# Designing a minibinder for an N-acetyltransferase domain

The target is an N-acetyltransferase domain-containing protein from Flavobacteriales, and the sequence used here may be just one domain of it. The binding site spreads across several beta strands and the neighbouring loops and helices.

Target sequence: MKFENNRSGNGGVLTLNNEVKEVGRLTYTIFPEDQKLIISFVLVHPEFEGRGMGKYLVEEAIKFARENNWNVYPHCSYARAVMMRMNDVEDIFLRN

Starting minibinder, 83 residues: QVEREVFEIKKKSFEKSLLKGLPPFLGKIDFSKVVKVEIDRYLRGNKIEYEVKLTTIDGNEYFFRLNEKQKKIFKKLVEELSQ

Every structure here is a model, and every statement about binding comes from computation rather than experiment.

At the start, the binder's fourth strand pairs with the target's backbone at Ser8 and Gly11. Its first helix lies against target Phe31, Ile38 and His75, while its second and third strands meet target Phe41. Each step makes one substitution in the template, the best design so far.

## 1. What does valine do at position 61?

E61V is predicted to bind better and becomes the template. Binder Glu61, in the fourth strand, makes backbone hydrogen bonds with target Ser8 and Gly11 and rests against Ser8. Valine keeps all this and adds packing on Gly11. A small, uncharged side chain may suit this close strand pairing.

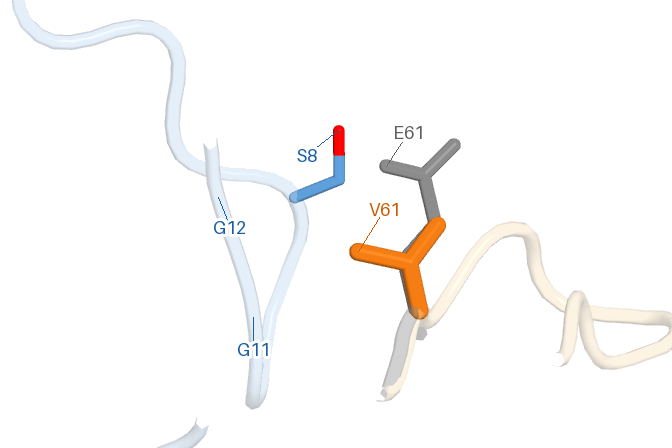
E61V beside target Ser8, Gly11 and Gly12, with the old side chain in gray, the new one in orange and target residues in blue. In every panel, a dashed line is a polar contact in that particular model; the description keeps to bonds found in a majority of the models.

## 2. Can glutamate replace Tyr62?

Y62E is predicted to bind far worse. In the template, this fourth-strand tyrosine hydrogen-bonds to target Asn10 and lies against Asn10, Thr29 and Phe31. With glutamate, the binder cannot be placed reliably, so the new contacts are unknown. Losing the broad ring is a plausible cause.

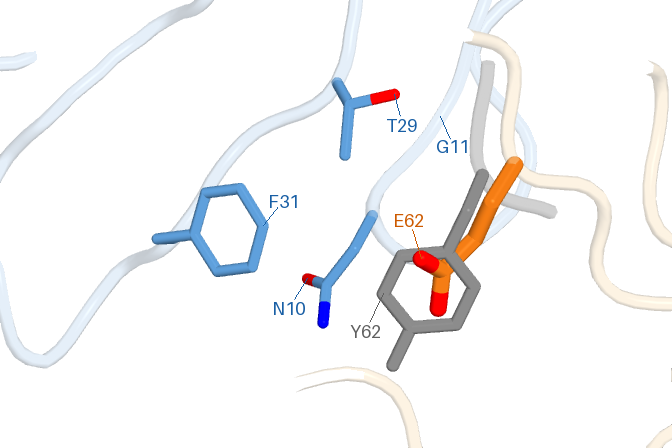
Y62E with target Asn10, Gly11, Thr29 and Phe31.

## 3. How does threonine fare at position 48?

I48T leaves predicted binding about the same. Neither isoleucine nor threonine at this third-strand position touches the target consistently, which probably explains the indifference. The template keeps Ile48.

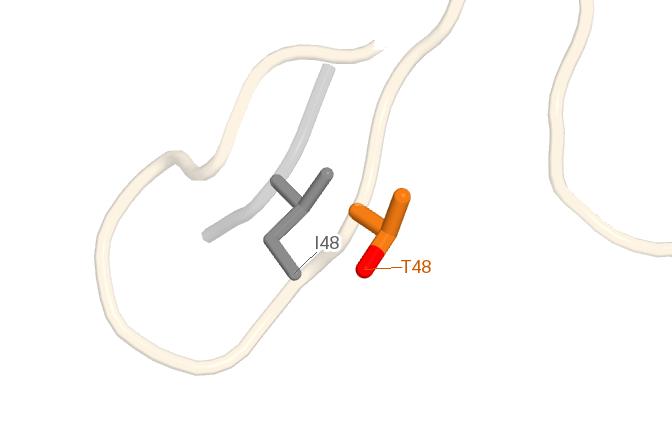
I48T, with no target residue near enough to draw.

## 4. What happens with arginine at position 64?

With F64R, the design is predicted to bind worse. Binder Phe64, in the fourth strand, only grazes target Ser40, and arginine only grazes His75. The larger changes lie elsewhere. Binder Phe25 loses target Phe31 and Ile38, Leu26 meets Ile38 and His75, and binder Arg4 approaches the like-charged target Arg25. Phe64 may help position the first helix.

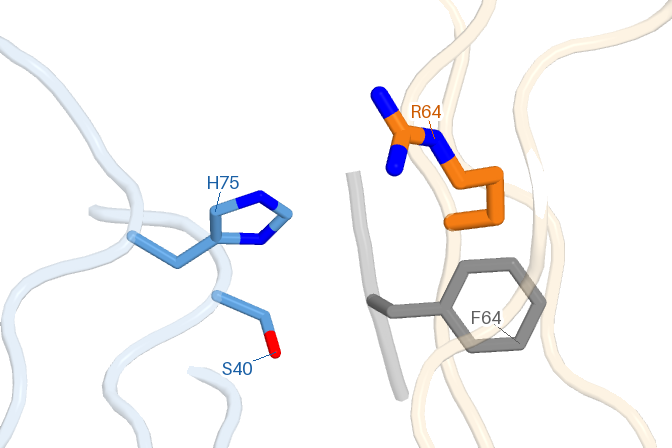
F64R near target Ser40 and His75.

## 5. Does isoleucine suit position 42?

Y42I is predicted to bind worse. Both side chains pack against target Phe41 from the second strand, though binder Arg65 loses its contact with target Cys76. A flat ring may fit Phe41 better, but the contacts do not settle the matter.

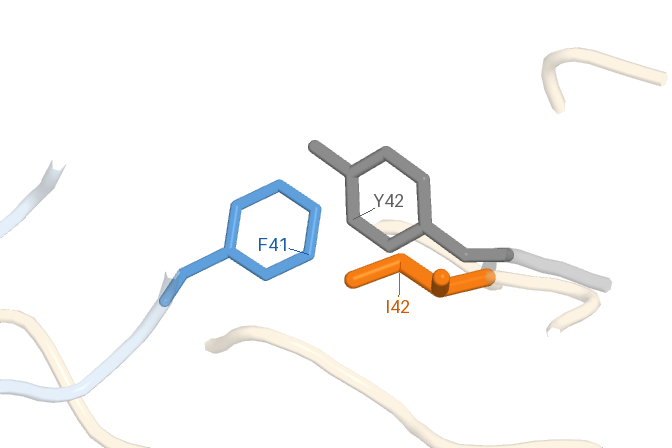
Y42I beside target Phe41.

## 6. What does tryptophan change at position 51?

Predicted binding is roughly unchanged by E51W, so Glu51 stays. This third-strand glutamate hydrogen-bonds to target Thr27 and Ser40 and packs on Thr27 and Phe41. Tryptophan retains only the Phe41 contact. New hydrogen bonds, from the backbone of binder Phe63 to target Ser40 and of Arg65 to target His75, may offset the loss.

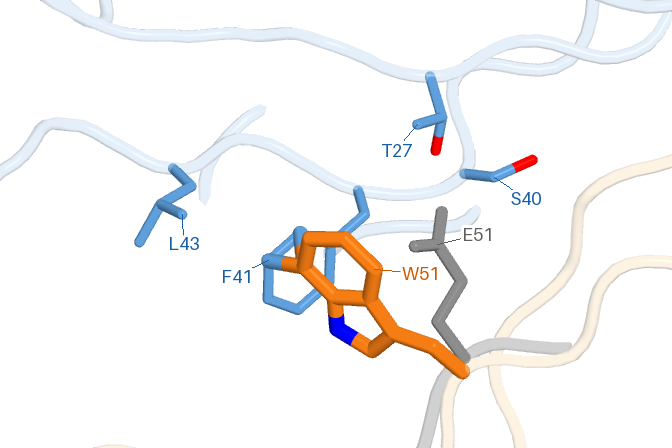
E51W among target Thr27, Ser40, Phe41 and Leu43.

## 7. Can leucine stand in for Phe63?

F63L is predicted to bind far worse. From the fourth strand, Phe63 covers target Gly11, Gly12, Val13, Thr27 and Tyr28, and its backbone hydrogen-bonds to Thr29. The leucine variant has no dependable modelled position on the target. Glycines leave the backbone exposed, and a flat ring probably covers that surface better than a branched chain.

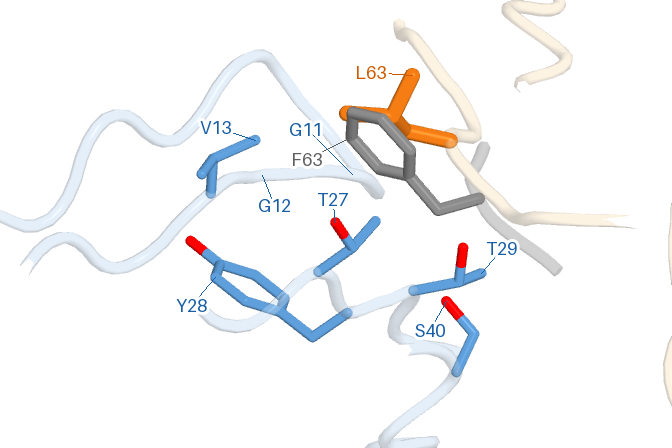
F63L with target Gly11, Gly12, Val13, Thr27, Tyr28 and Thr29.

## 8. What comes of lengthening Asn60 to glutamine?

The N60Q design is predicted to bind worse. Asn60, in the fourth strand, nestles against target Gly9 and Asn10 and hydrogen-bonds to both the side chain and backbone of Asn10. Glutamine keeps the side-chain bond and the Gly9 contact but loses the rest. Its extra carbon may overshoot this loop.

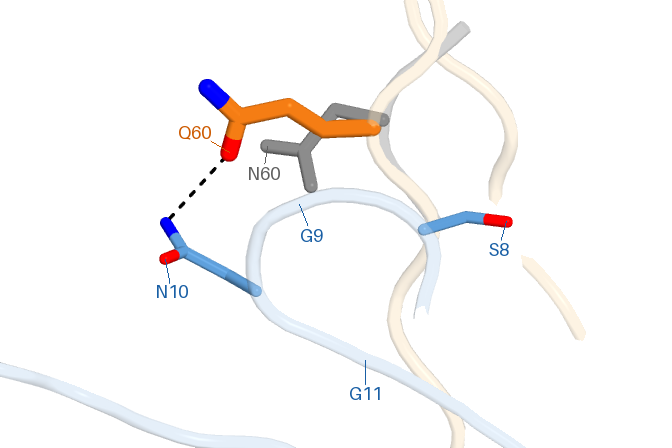
N60Q beside target Ser8, Gly9, Asn10 and Gly11.

## 9. How does serine do at position 62?

Y62S is predicted to bind far worse. Serine just brushes target Thr29, giving up tyrosine's contacts with Asn10 and Phe31. Binder Asn60 and Glu51 each lose hydrogen bonding too. A hydroxyl on so short a side chain apparently cannot replace the ring and its reach.

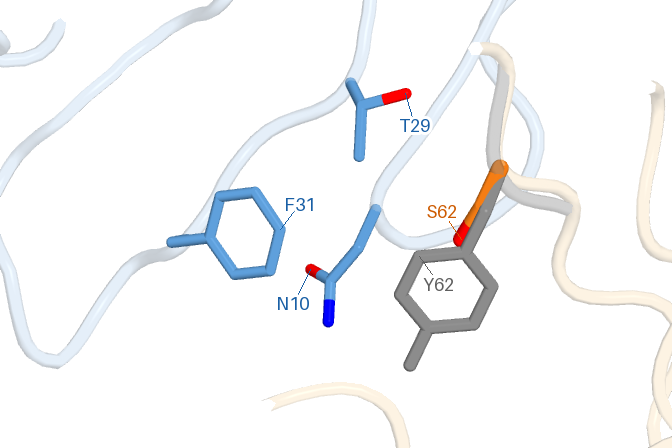
Y62S with target Asn10, Thr29 and Phe31.

## 10. What does histidine do at position 63?

F63H is predicted to bind worse, though the drop is smaller than with leucine. Histidine keeps the backbone bond to target Thr29 and the packing on Gly12 and Thr27, but loses Gly11, Val13 and Tyr28. Flatness seems to help here, while a smaller, more polar ring covers less of the patch.

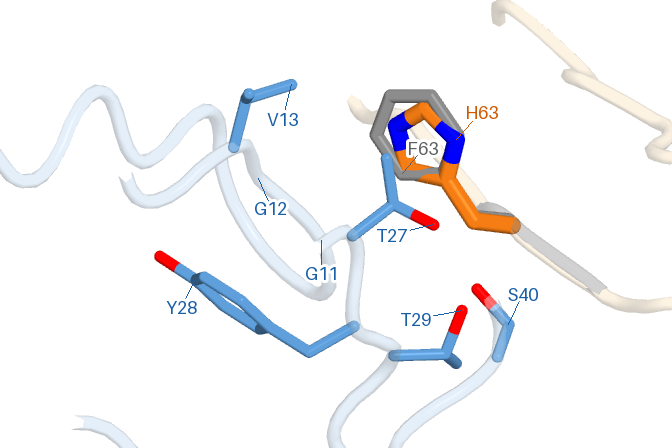
F63H with target Gly11, Gly12, Val13, Thr27, Tyr28 and Thr29.

## 11. Does valine suit position 62?

Y62V, too, is predicted to bind far worse. Valine packs on target Thr29 but misses Asn10 and Phe31, and neighbouring Asn60 loses some of its hold on Asn10. Charged, polar and hydrophobic replacements all fare badly, suggesting that tyrosine's size and shape matter.

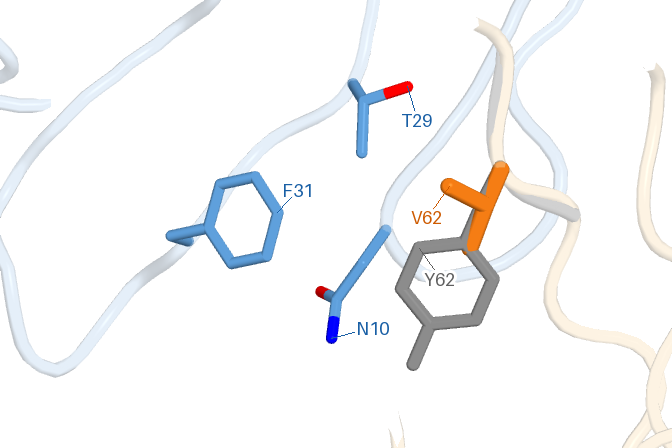
Y62V with target Asn10, Thr29 and Phe31.

## 12. What does a larger ring do at position 25?

F25W makes little difference to predicted binding and is not kept. Binder Phe25, in the first helix, sits against target Phe31, Ile38 and His75. Tryptophan holds on to Phe31 and Ile38 but not His75, so the extra bulk appears tolerated without adding anything.

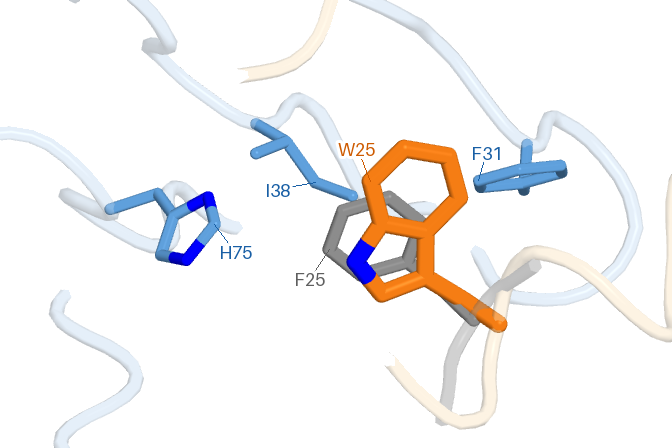
F25W beside target Phe31, Ile38 and His75.

## 13. Can glutamate take the place of Ile29?

I29E is predicted to bind worse. Ile29, in the loop after the first helix, leans on target Phe31, which glutamate hardly reaches. Binder Lys28 also loses Phe31, and Phe25 loses target Ile38. A charge likely sits poorly in this hydrophobic cluster.

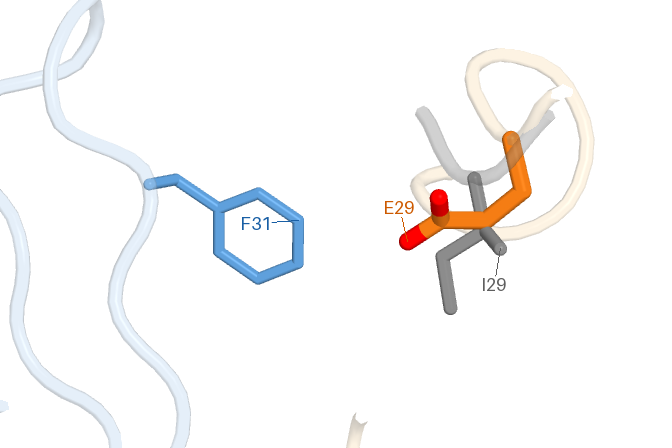
I29E beside target Phe31.

## 14. What if Val61 shrinks to alanine?

V61A is predicted to bind about as well as the template, which keeps valine. Alanine gives up the packing on target Ser8 and Gly11 but preserves the backbone hydrogen bonds. The gain in step 1 may therefore owe more to removing glutamate than to valine's packing.

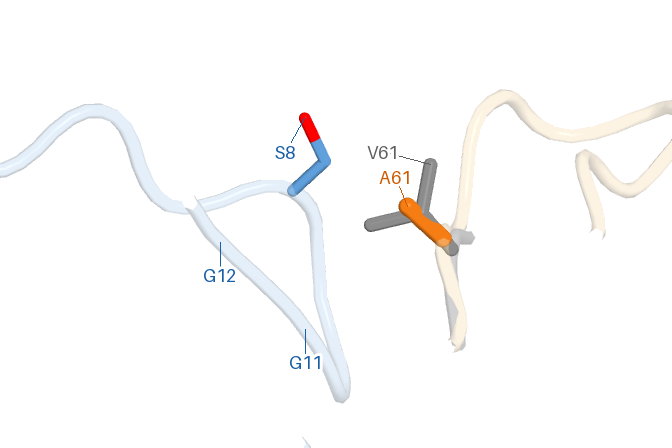
V61A beside target Ser8, Gly11 and Gly12.

## 15. How does histidine fare at position 25?

F25H is predicted to bind better and joins E61V in the template. Histidine keeps phenylalanine's contacts with target Phe31 and Ile38 but, in this model, loses His75. No new contact appears, so the contacts do not explain the improvement.

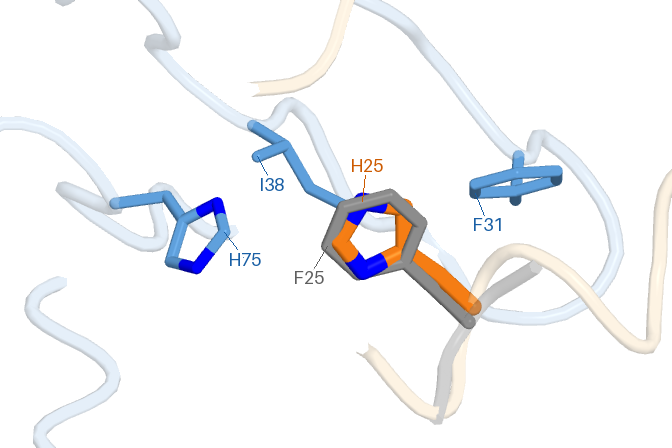
F25H beside target Phe31, Ile38 and His75.

## 16. What does tryptophan do at position 64?

With F64W, the design is predicted to bind worse. Where phenylalanine skims target Ser40, tryptophan packs on Thr29 and Phe31, and binder His25 gains a hydrogen bond to target Lys36. However, binder Ile29 loses Phe31 and Asn60 loses a hydrogen bond to target Asn10. As with arginine, the replacement seems to unsettle its neighbours.

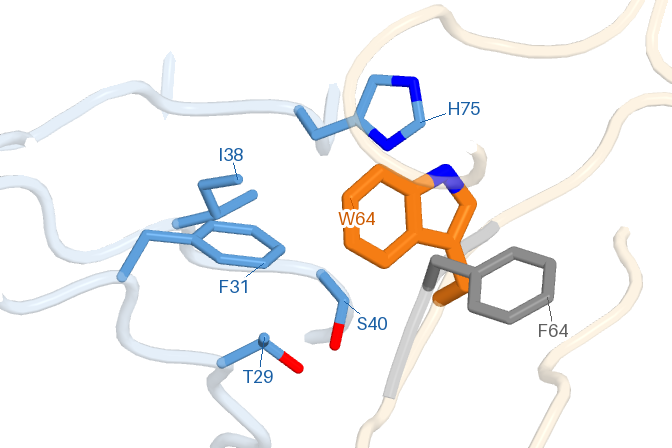
F64W with target Thr29, Phe31, Ile38, Ser40 and His75.

## 17. And tyrosine at position 25?

H25Y leaves predicted binding essentially level, so histidine remains. Tyrosine keeps the contacts with target Phe31 and Ile38 and adds packing and a hydrogen bond with His75. Here an extra hydrogen bond brings no clear predicted benefit.

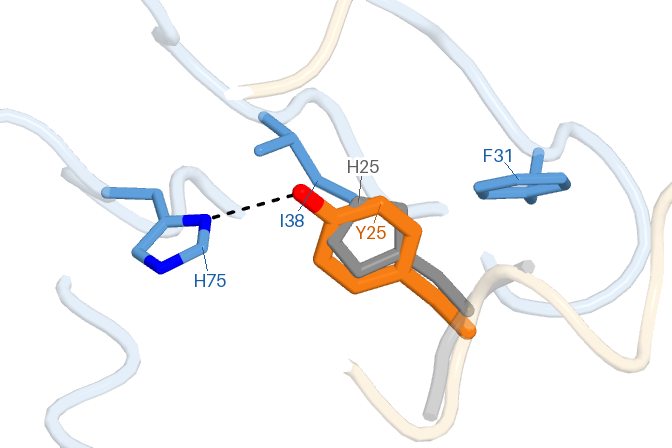
H25Y beside target Phe31, Ile38 and His75.

## 18. What does reversing the charge at position 65 do?

R65E is predicted to bind better and enters the template. Arg65, in the fourth strand, lies against target Phe41 and His75. Glutamate keeps Phe41 and trades the His75 packing for a hydrogen bond from its own backbone. Binder Tyr42 gains a hydrogen bond to target Arg25, and the Phe63 backbone gains one to Ser40. With no new salt bridge, the benefit may come from the strands seating better.

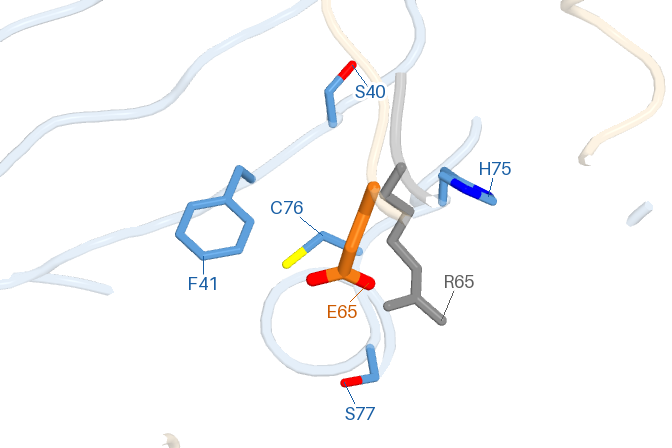
R65E with target Ser40, Phe41, His75, Cys76 and Ser77.

## 19. How does proline sit at position 27?

G27P is predicted to bind worse and is set aside. Neither residue makes lasting contact with the target, yet binder Glu65 loses its backbone bond to target His75. Proline may distort the first helix, where it sits, and shift the interface indirectly.

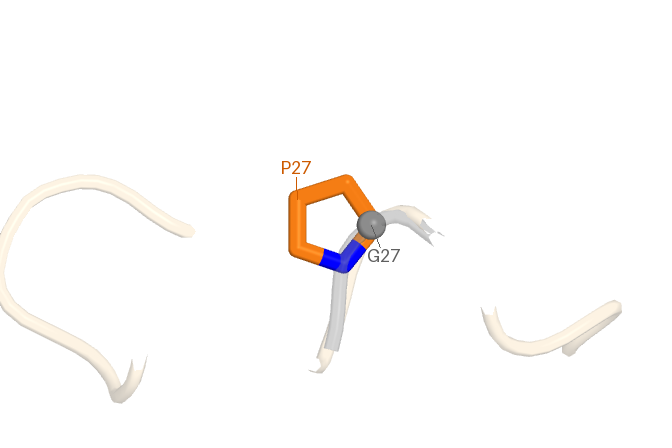
G27P, with no target residue close enough to show.

## What this target wants from a binder

The best design comes from step 18 and carries E61V, F25H and R65E. It is predicted to bind far better than the starting design, and its interface is modelled with confidence.

Final sequence: QVEREVFEIKKKSFEKSLLKGLPPHLGKIDFSKVVKVEIDRYLRGNKIEYEVKLTTIDGNVYFFELNEKQKKIFKKLVEELSQ

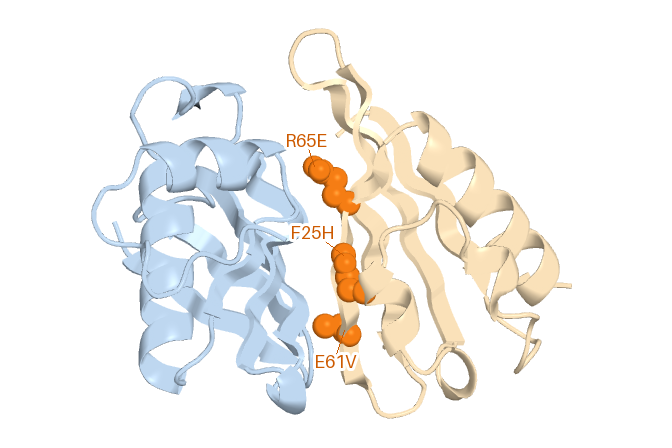
The final complex, with the target in pale blue, the binder in pale orange and the side chains that differ from the start as orange spheres.

The predictions favor an interface built around the binder's fourth strand. Tyr62 at target Asn10 and Phe63 across Gly12, Val13, Thr27 and Tyr28 are the most sensitive positions tested, and both call for large aromatic rings. Beside them, the models prefer asparagine's short amide at 60, a small uncharged residue at 61, phenylalanine at 64 and glutamate over arginine at 65.

Around target Phe31 and Ile38, the predictions favor a ring at binder position 25, with histidine and tyrosine about equal, and a hydrophobic residue at 29. Binder Lys28 forms a salt bridge with target Asp34, though it is never varied. At target Phe41, tyrosine is preferred to isoleucine at position 42, while position 51 accepts glutamate or tryptophan.

The changes to avoid, by these predictions, are shrinking the rings at 62 and 63, lengthening Asn60, putting glutamate at 29 or 61, placing arginine or tryptophan at 64, and introducing proline at 27.